The target is a type II 3-dehydroquinate dehydratase from Luteimonas, and its sequence here may cover just one domain. The binding site combines a strand, a neighbouring helical surface and the loops around them.

Target sequence: MSIVMIRMSEPQAATQYDASLLPGILEALHARAARAGRTLCRYQCADERELLDRLAHLADDRAEIVLLDPGAYSQSKASLRDALARLKVPYIEVHDDFVGQQEPVIAPPVGPMLAVVNGYGAQSYTAALSIALENIGCAECENNYHVGT

Starting design, a 92-residue minibinder: HHPFSLEERAAILLRLLRELKREIGEEFKVVLVFYPGDKFIFIDQNGREYWFPVDEAIKELEAIKDEEERRKLIREAAEEIIEEARRRTASQ

Predicted complex (target, then binder):
């Protein structure tokens, strides 16, 4: 059972940021997921084809939820919206908006979007993971008190 | 009087989201947005969006240490948001 984190590579733009992927932050994210009994599976996608392929193979990781940082790359792509509309698990749109605020890229919401986390730099990933773990725990708790006697 | 950490804030907002979804079922789709100024987006049957800022509710929750009082405030906030969402939809 896993939480799948997918981040698009930033285009070659005038700005260069990577604060959300500092080793300390990544280590903390893995540790937090592990305390909940989950593996954090991280993927970096260079283009839309890799992104769509990853979304199509979430079952390989036994994904329970997706943290998706689409960057600005997929803002107007119909194929991404179709893939997200077909997801069998929730997803959270995440941005490490280090320069400033970004509006949600996937607008209007499509498919099983649970939340959008934007504008907190590296802490956007921390918050998104917290939301993911609470959502997973809530779903399991609905019938977890059936006594298996 | 201790402000929530980002993680505590996210956990509280997810609890509120859960209360919203429990009450509204399929009447609305609800999306939690962490943007400077946290909010919920309600989407009605016609695809119209209604935005509900929650910064004041968060401040009230930060002042409460008793978990039963927090749970009650979360439920009350959810009921107020839902009532307003229904009112705005009905005014269409």
């Amino acid at each position: 059972m896993s939480i799948v984190m997918i981040r698009m590579s930033e285009p070659q733009a005038a700005t260069q940021y990577d604060a959300s992927l500092l080793p300390g932050i990544l280590e903390a994210l893995h540790a937090r997921a592990a305390r909940a009994g989950r593996t954090l599976c991280r993927y970096q996608c260079a283009d839309e084809r890799e992104l769509l392929d990853r979304l199509a193979h979430l079952a390989d990781d036994r994904a329970e939820i997706v943290l998706l940082d689409p960057g600005a790359y997929s803002q107007s792509k119909a194929s991404l919206r179709d893939a997200l509309a077909r997801l069998k698990v929730p997803y959270i749109e995440v941005h490490d908006d280090f320069v400033g605020q970004q509006e949600p890229v996937i607008a209007p919401p499509v498919g099983p979007m649970l939340a959008v986390v934007n504008g907190y730099g590296a802490q956007s990933y921390t918050a998104a993971l917290s939301i993911a773990l609470e959502n997973i725990g809530c779903a399991e708790c609905e019938n977890n008190y059936h006594v298996g006697t | 009087h201790h402000p929530f950490s980002l993680e505590e804030r996210a956990a509280i907002l997810l609890r509120l989201l859960r209360e919203l979804k429990r009450e509204i079922g399929e009447e609305f789709k609800v999306v939690l947005v962490f943007y400077p100024g946290d909010k919920f987006i309600f989407i009605d049957q016609n695809g119209r969006e209604y935005w509900f800022p929650v910064d004041e509710a968060i401040k009230e929750l930060e002042a409460i240490k008793d978990e039963e009082e927090r749970r009650k405030l979360i439920r009350e906030a959810a009921e107020e948001i839902i009532e307003e969402a229904r009112r705005r939809t009905a005014s269409q």

The binder's first helix lies along the target's helical surface, while its first strand pairs with the target strand around Val116. All structures and outcomes are computed, and none has been confirmed by experiment.

Each variant is made from, and compared with, the reference, meaning the best design so far. Substitutions always belong to the binder.

## Variant 1

What does A11T/I12V/V33R do to the starting design?

Prediction: Binding is stronger, and this variant becomes the reference. On the binder's strand, Val33 rested against target Val116, whereas the longer, positively charged Arg33 forms a salt bridge with target Glu103 and touches Pro104. In the helix, Thr11 makes fuller contact with target Glu134 than alanine did, and position 12 has no lasting contact in either form. No single substitution can be credited.

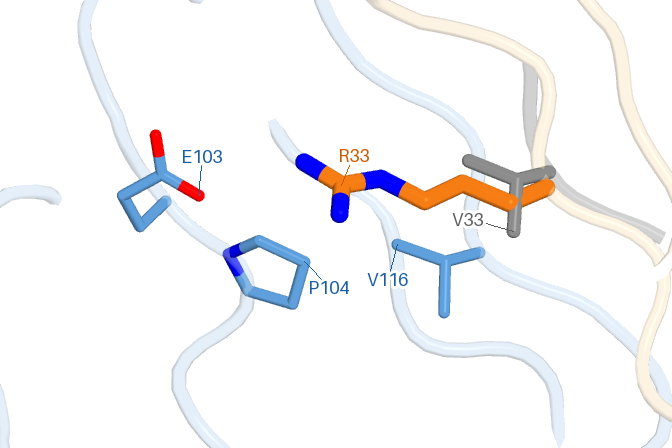
V33R with target Glu103, Pro104 and Val116; close-ups show the old side chain in gray, the new one in orange and target residues in blue. Dashes in these pictures mark polar contacts in a single prediction; the description keeps to bonds found in a majority of the models.

## Variant 2

How does the helix substitution L14H fare?

Prediction: The modelled interface is about as good, so the reference stays. Leu14 contacts target Leu114, Ile131, Glu134 and Asn135. Histidine loses Leu114 but hydrogen bonds to Asn135, perhaps offsetting the lost hydrophobic contact.

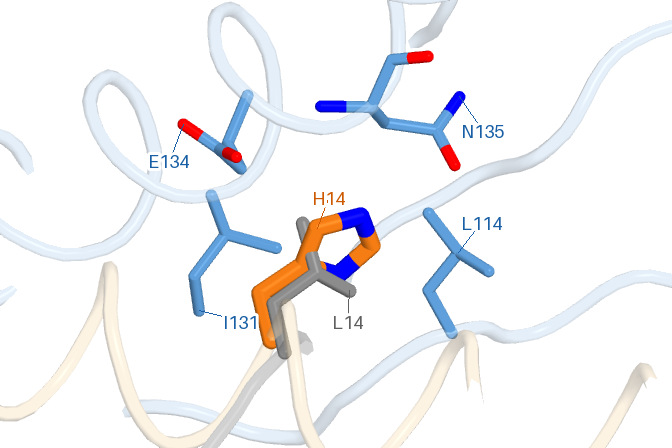
L14H with target Leu114, Ile131, Glu134 and Asn135.

## Variant 3

What follows from A10D/K29R/D38H, spread over helix, strand and loop?

Prediction: The variant is far inferior by the score, and its placement on the target is uncertain. Binder Lys29 and Asp38 only graze the target in the reference, but Ala10 sits against target Ile131. A charged aspartate beside that hydrophobic residue is a plausible cause, though it is not tested alone.

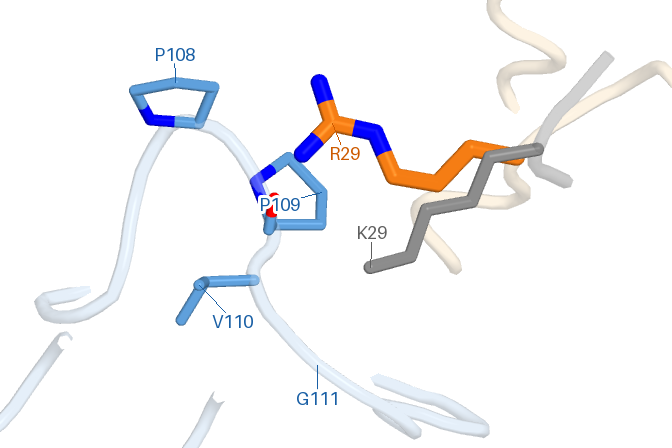
K29R, with the variant laid onto the reference pose, near target Pro108, Pro109, Val110 and Gly111.

## Variant 4

What is the effect of L6M/L17K/R33L?

Prediction: Binding is much weaker, and no reliable pose emerges. In the reference, Leu6 nestles against target Tyr120, Gln123 and Ala127, Leu17 meets target Leu114, and Arg33 pairs with target Glu103. The variant reshapes the first contact, brings a charge to the second and removes one from the third, so the cause cannot be isolated.

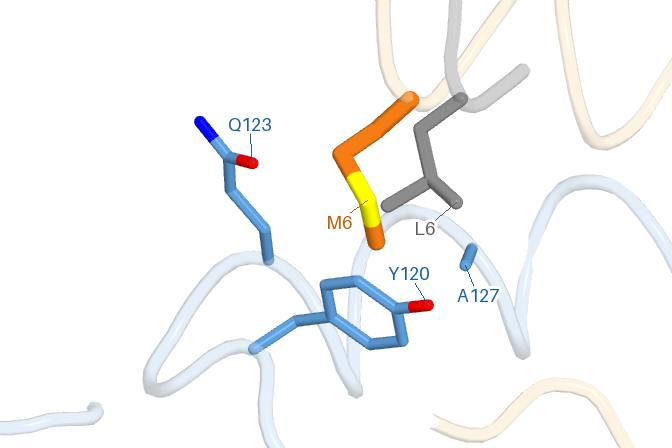
L6M with target Tyr120, Gln123 and Ala127.

## Variant 5

How does L17F/R22M/F34H compare with the reference?

Prediction: The modelled interface deteriorates sharply, leaving the pose in doubt. Binder Phe34 hydrogen bonds through its backbone to target Val116 and covers Val117 and Ile131, a hydrophobic patch that may suit polar histidine poorly. Phe17 could also crowd target Leu114, where leucine fitted. Arg22 had no persistent contact to lose.

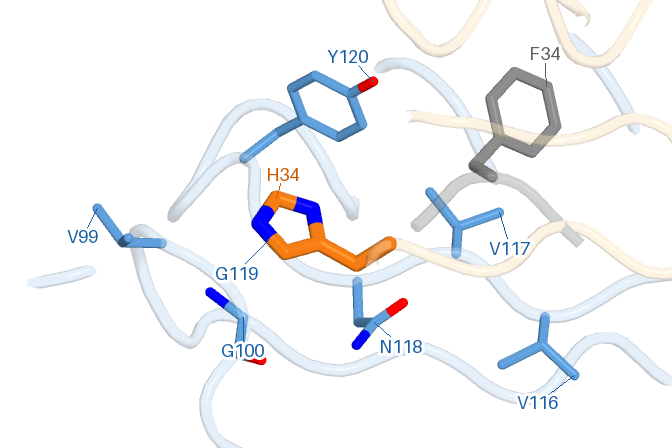
F34H, with the variant laid onto the reference pose, near target Val99, Gly100 and the stretch from Val116 to Tyr120.

## Variant 6

What happens when K29W/R33Y places two aromatic residues on the strand?

Prediction: Binding is weaker. Trp29 lies against target Pro109, Val110 and Gly111, which lysine only brushed. Tyr33 touches target Pro104 and Val116 but lacks the salt bridge to Glu103. Binder Leu32 also loses its backbone hydrogen bond to target Leu114, suggesting that the added bulk disturbs strand pairing.

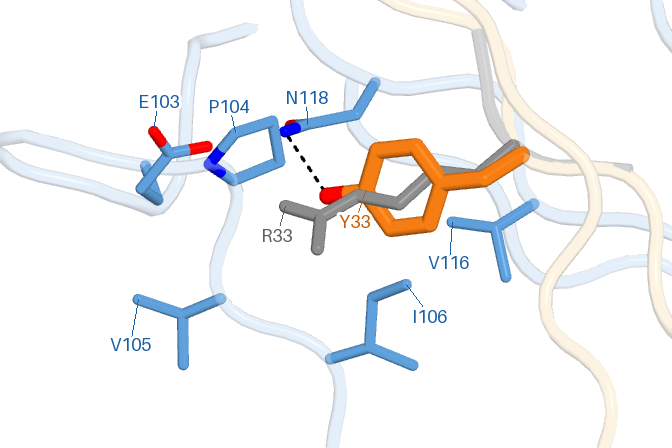
R33Y with target Glu103, Pro104, Val105, Ile106, Val116 and Asn118.

## Variant 7

Where does L6Y/K29V leave the design?

Prediction: It is far inferior by the score, with no trustworthy pose. Lys29 had little contact to give up. Tyrosine may be too large for the space Leu6 fills among target Tyr120, Gln123 and Ala127, although either substitution could be responsible.

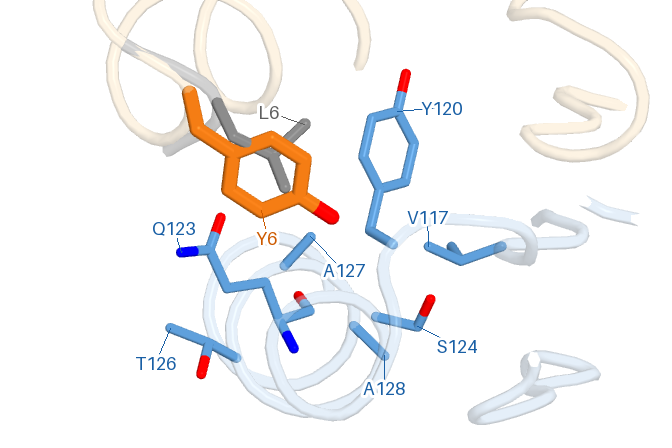
L6Y, with the variant laid onto the reference pose, near target residues including Tyr120, Gln123 and Ala127.

## Variant 8

What does L6T do on its own?

Prediction: The substitution is predicted to impair binding, and the pose is again uncertain. Threonine is shorter and more polar than leucine, and probably covers target Tyr120, Gln123 and Ala127 less well. With the methionine and tyrosine variants, this suggests that leucine's particular shape suits the spot.

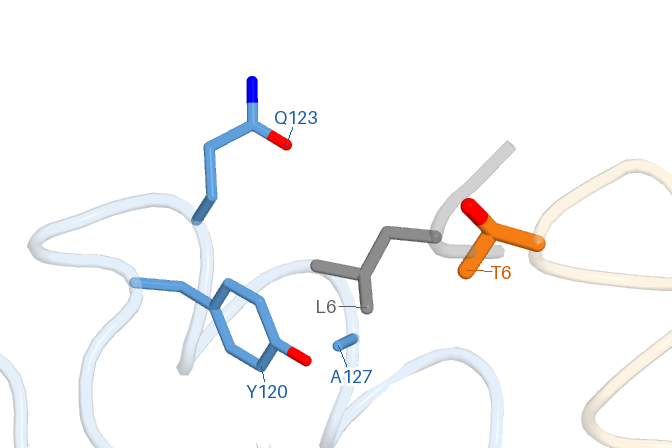
L6T with target Tyr120, Gln123 and Ala127.

## Variant 9

How does the design respond to L14A?

Prediction: The modelled interface improves greatly, and L14A is carried into the new reference. Ala14 keeps leucine's contacts with target Ile131 and Glu134 but gives up Leu114 and Asn135. Along the binder helix, Ala10 shifts from target Ile131 to Ala127, Arg15 reaches target Glu134, and Lys21 reaches target Leu114. A small side chain may let the helix seat better than bulky leucine or histidine allows.

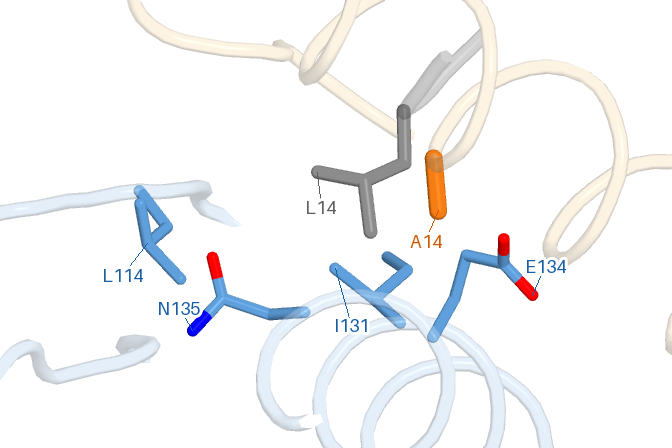
L14A with target Leu114, Ile131, Glu134 and Asn135.

## Variant 10

What comes of pairing helix and strand substitutions in K21Q/L32F?

Prediction: Binding is weaker. Gln21 scarcely reaches target Leu114, against which lysine's long chain rested. Phe32 retains the backbone hydrogen bonds to target Leu114 and Val116 and the contact with Ile131, but loses leucine's contact with Ala115. Either loss could account for the decline.

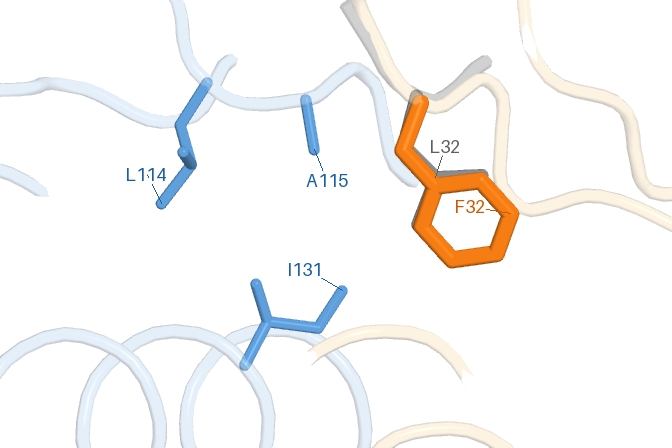
L32F with target Leu114, Ala115 and Ile131.

## Variant 11

What is the result of A10L in the helix?

Prediction: The modelled interface deteriorates markedly. Leu10 still touches target Ala127, as alanine did, but binder Leu6 and Phe34 both lose that residue, and the salt bridge between binder Glu7 and target Arg32 disappears. The larger side chain probably wedges the two surfaces apart.

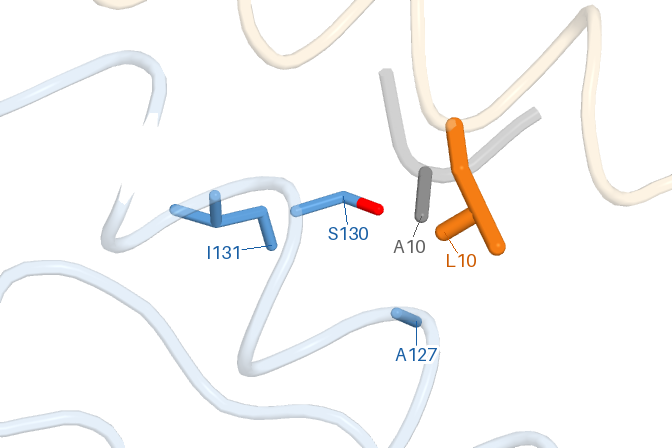
A10L with target Ala127, Ser130 and Ile131.

## Variant 12

How does the strand respond to V31I/R33L?

Prediction: The score is essentially unchanged, and the reference is kept. Ile31 meets the same target residues as valine: Pro109, Met113 and Ala115. Leu33 trades arginine's salt bridge to target Glu103 and hydrogen bond to Asn118 for hydrophobic contact with Val116. The salt bridge therefore looks dispensable, and R33L seems less likely to explain variant 4.

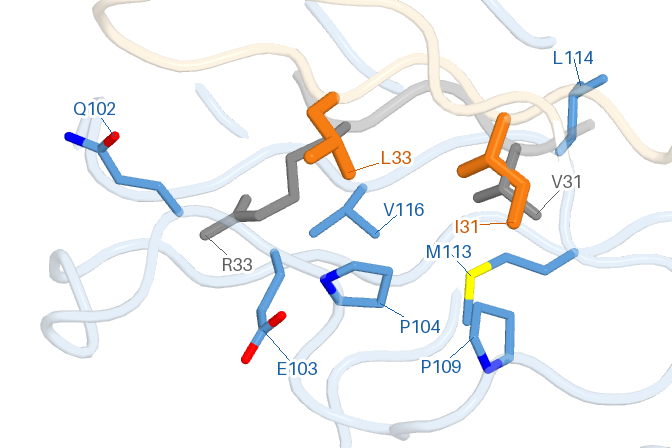
V31I/R33L with target residues including Glu103, Pro109, Met113 and Val116.

## Variant 13

What happens when A10E/L32E introduces two glutamates?

Prediction: Binding is much weaker, and the binder adopts a different pose. Ala10 had touched target Ala127, while Leu32 paired with the target strand and contacted Ala115 and Ile131. Neither glutamate keeps a stable contact, probably because burying charge against these nonpolar residues is costly.

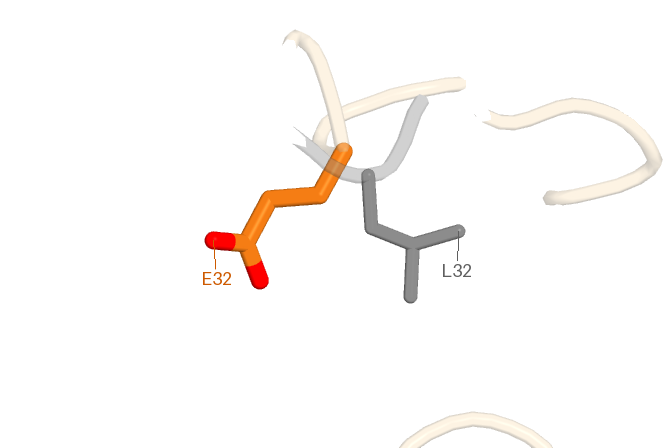
L32E, with the old binder laid onto the new pose and no target residue close enough to be drawn.

## Variant 14

How do the strand substitutions K29R/V31A/L32Y fare together?

Prediction: The variant is far inferior by the score. Arg29 moves lysine's hydrogen bond from the backbone of target Gly111 to that of Pro109. Ala31 no longer reaches target Ala115, and Tyr32 keeps its backbone bonds but loses target Ala115 and Ile131. Binder Phe34 also loses its backbone bond to target Asn118. Poorer hydrophobic packing may loosen the strand.

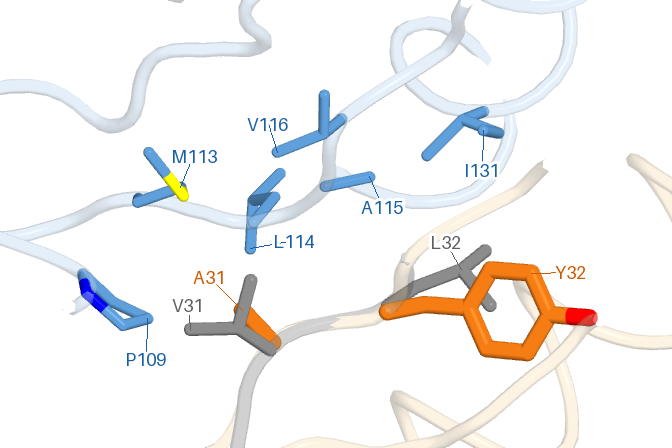
V31A/L32Y with target Pro109, Met113, Leu114, Ala115, Val116 and Ile131.

## Variant 15

What does the conservative substitution R33K do?

Prediction: Binding is about level with the reference, which stays. Lys33 keeps the positive charge but loses arginine's bonds to target Glu103 and Asn118, merely skimming Val105 and Val116. As in variant 12, those polar contacts appear to add little.

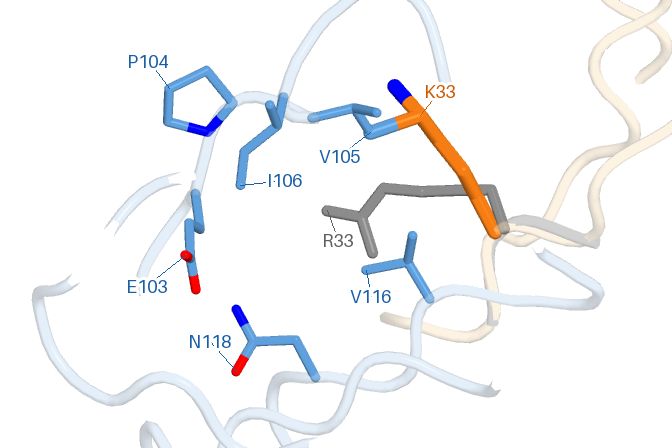
R33K with target Glu103, Pro104, Val105, Ile106, Val116 and Asn118.

## Variant 16

What is the effect of E7I/R18Y in the helix?

Prediction: The pair is predicted to improve binding and is carried forward. Glu7 gives up its salt bridge with target Arg32, and Ile7 rests on target Thr126 instead. Arg18 likewise gives up target Glu134, while Tyr18 lies against target Cys138 and Ala139 and hydrogen bonds to Glu142. The new packing apparently outweighs two salt bridges, though each substitution's share is unknown.

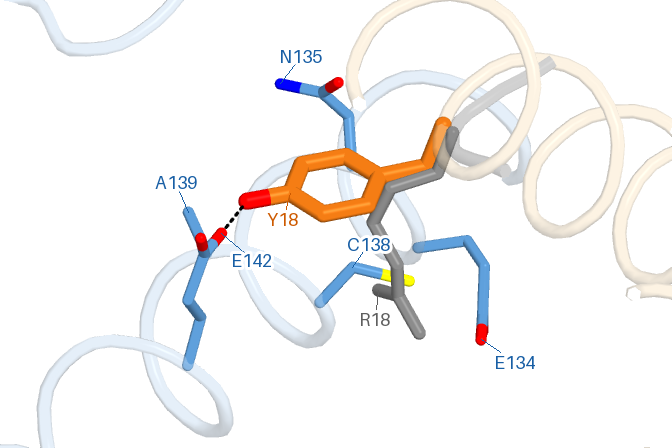
R18Y with target Glu134, Asn135, Cys138, Ala139 and Glu142.

## What the target wants

Variant 16 is the best design overall, carrying E7I/A11T/I12V/L14A/R18Y/V33R. Its interface is confidently modelled, and its predicted binding is far stronger than that of the starting design.

Final design: HHPFSLIERATVLARLLYELKREIGEEFKVVLRFYPGDKFIFIDQNGREYWFPVDEAIKELEAIKDEEERRKLIREAAEEIIEEARRRTASQ

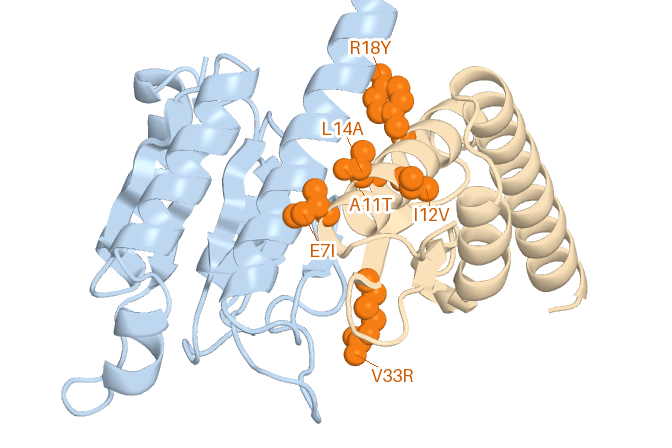
The final complex, with the target in pale blue, the binder in pale orange and side chains that differ from the start as orange spheres.

On the binder helix, the predictions favor alanine at positions 10 and 14, facing target Ala127 and Ile131. Larger or, apparently, acidic residues at position 10 should be avoided. Leucine is preferred at position 6, against target Tyr120 and Gln123. Ile7 and Tyr18 are favored as a pair, and Leu17 and Lys21 are worth keeping beside target Leu114.

On the binder strand, the predictions favor intact backbone pairing with target Leu114, Val116 and Asn118, supported by hydrophobic side chains: valine or isoleucine at 31, leucine at 32 and phenylalanine at 34. Variants with a charged or aromatic residue at 32, or histidine at 34, all fare worse, though each carries other substitutions too. Position 33 tolerates arginine, lysine or leucine. Overall, the modelled target rewards close, well-sized packing more than salt bridges.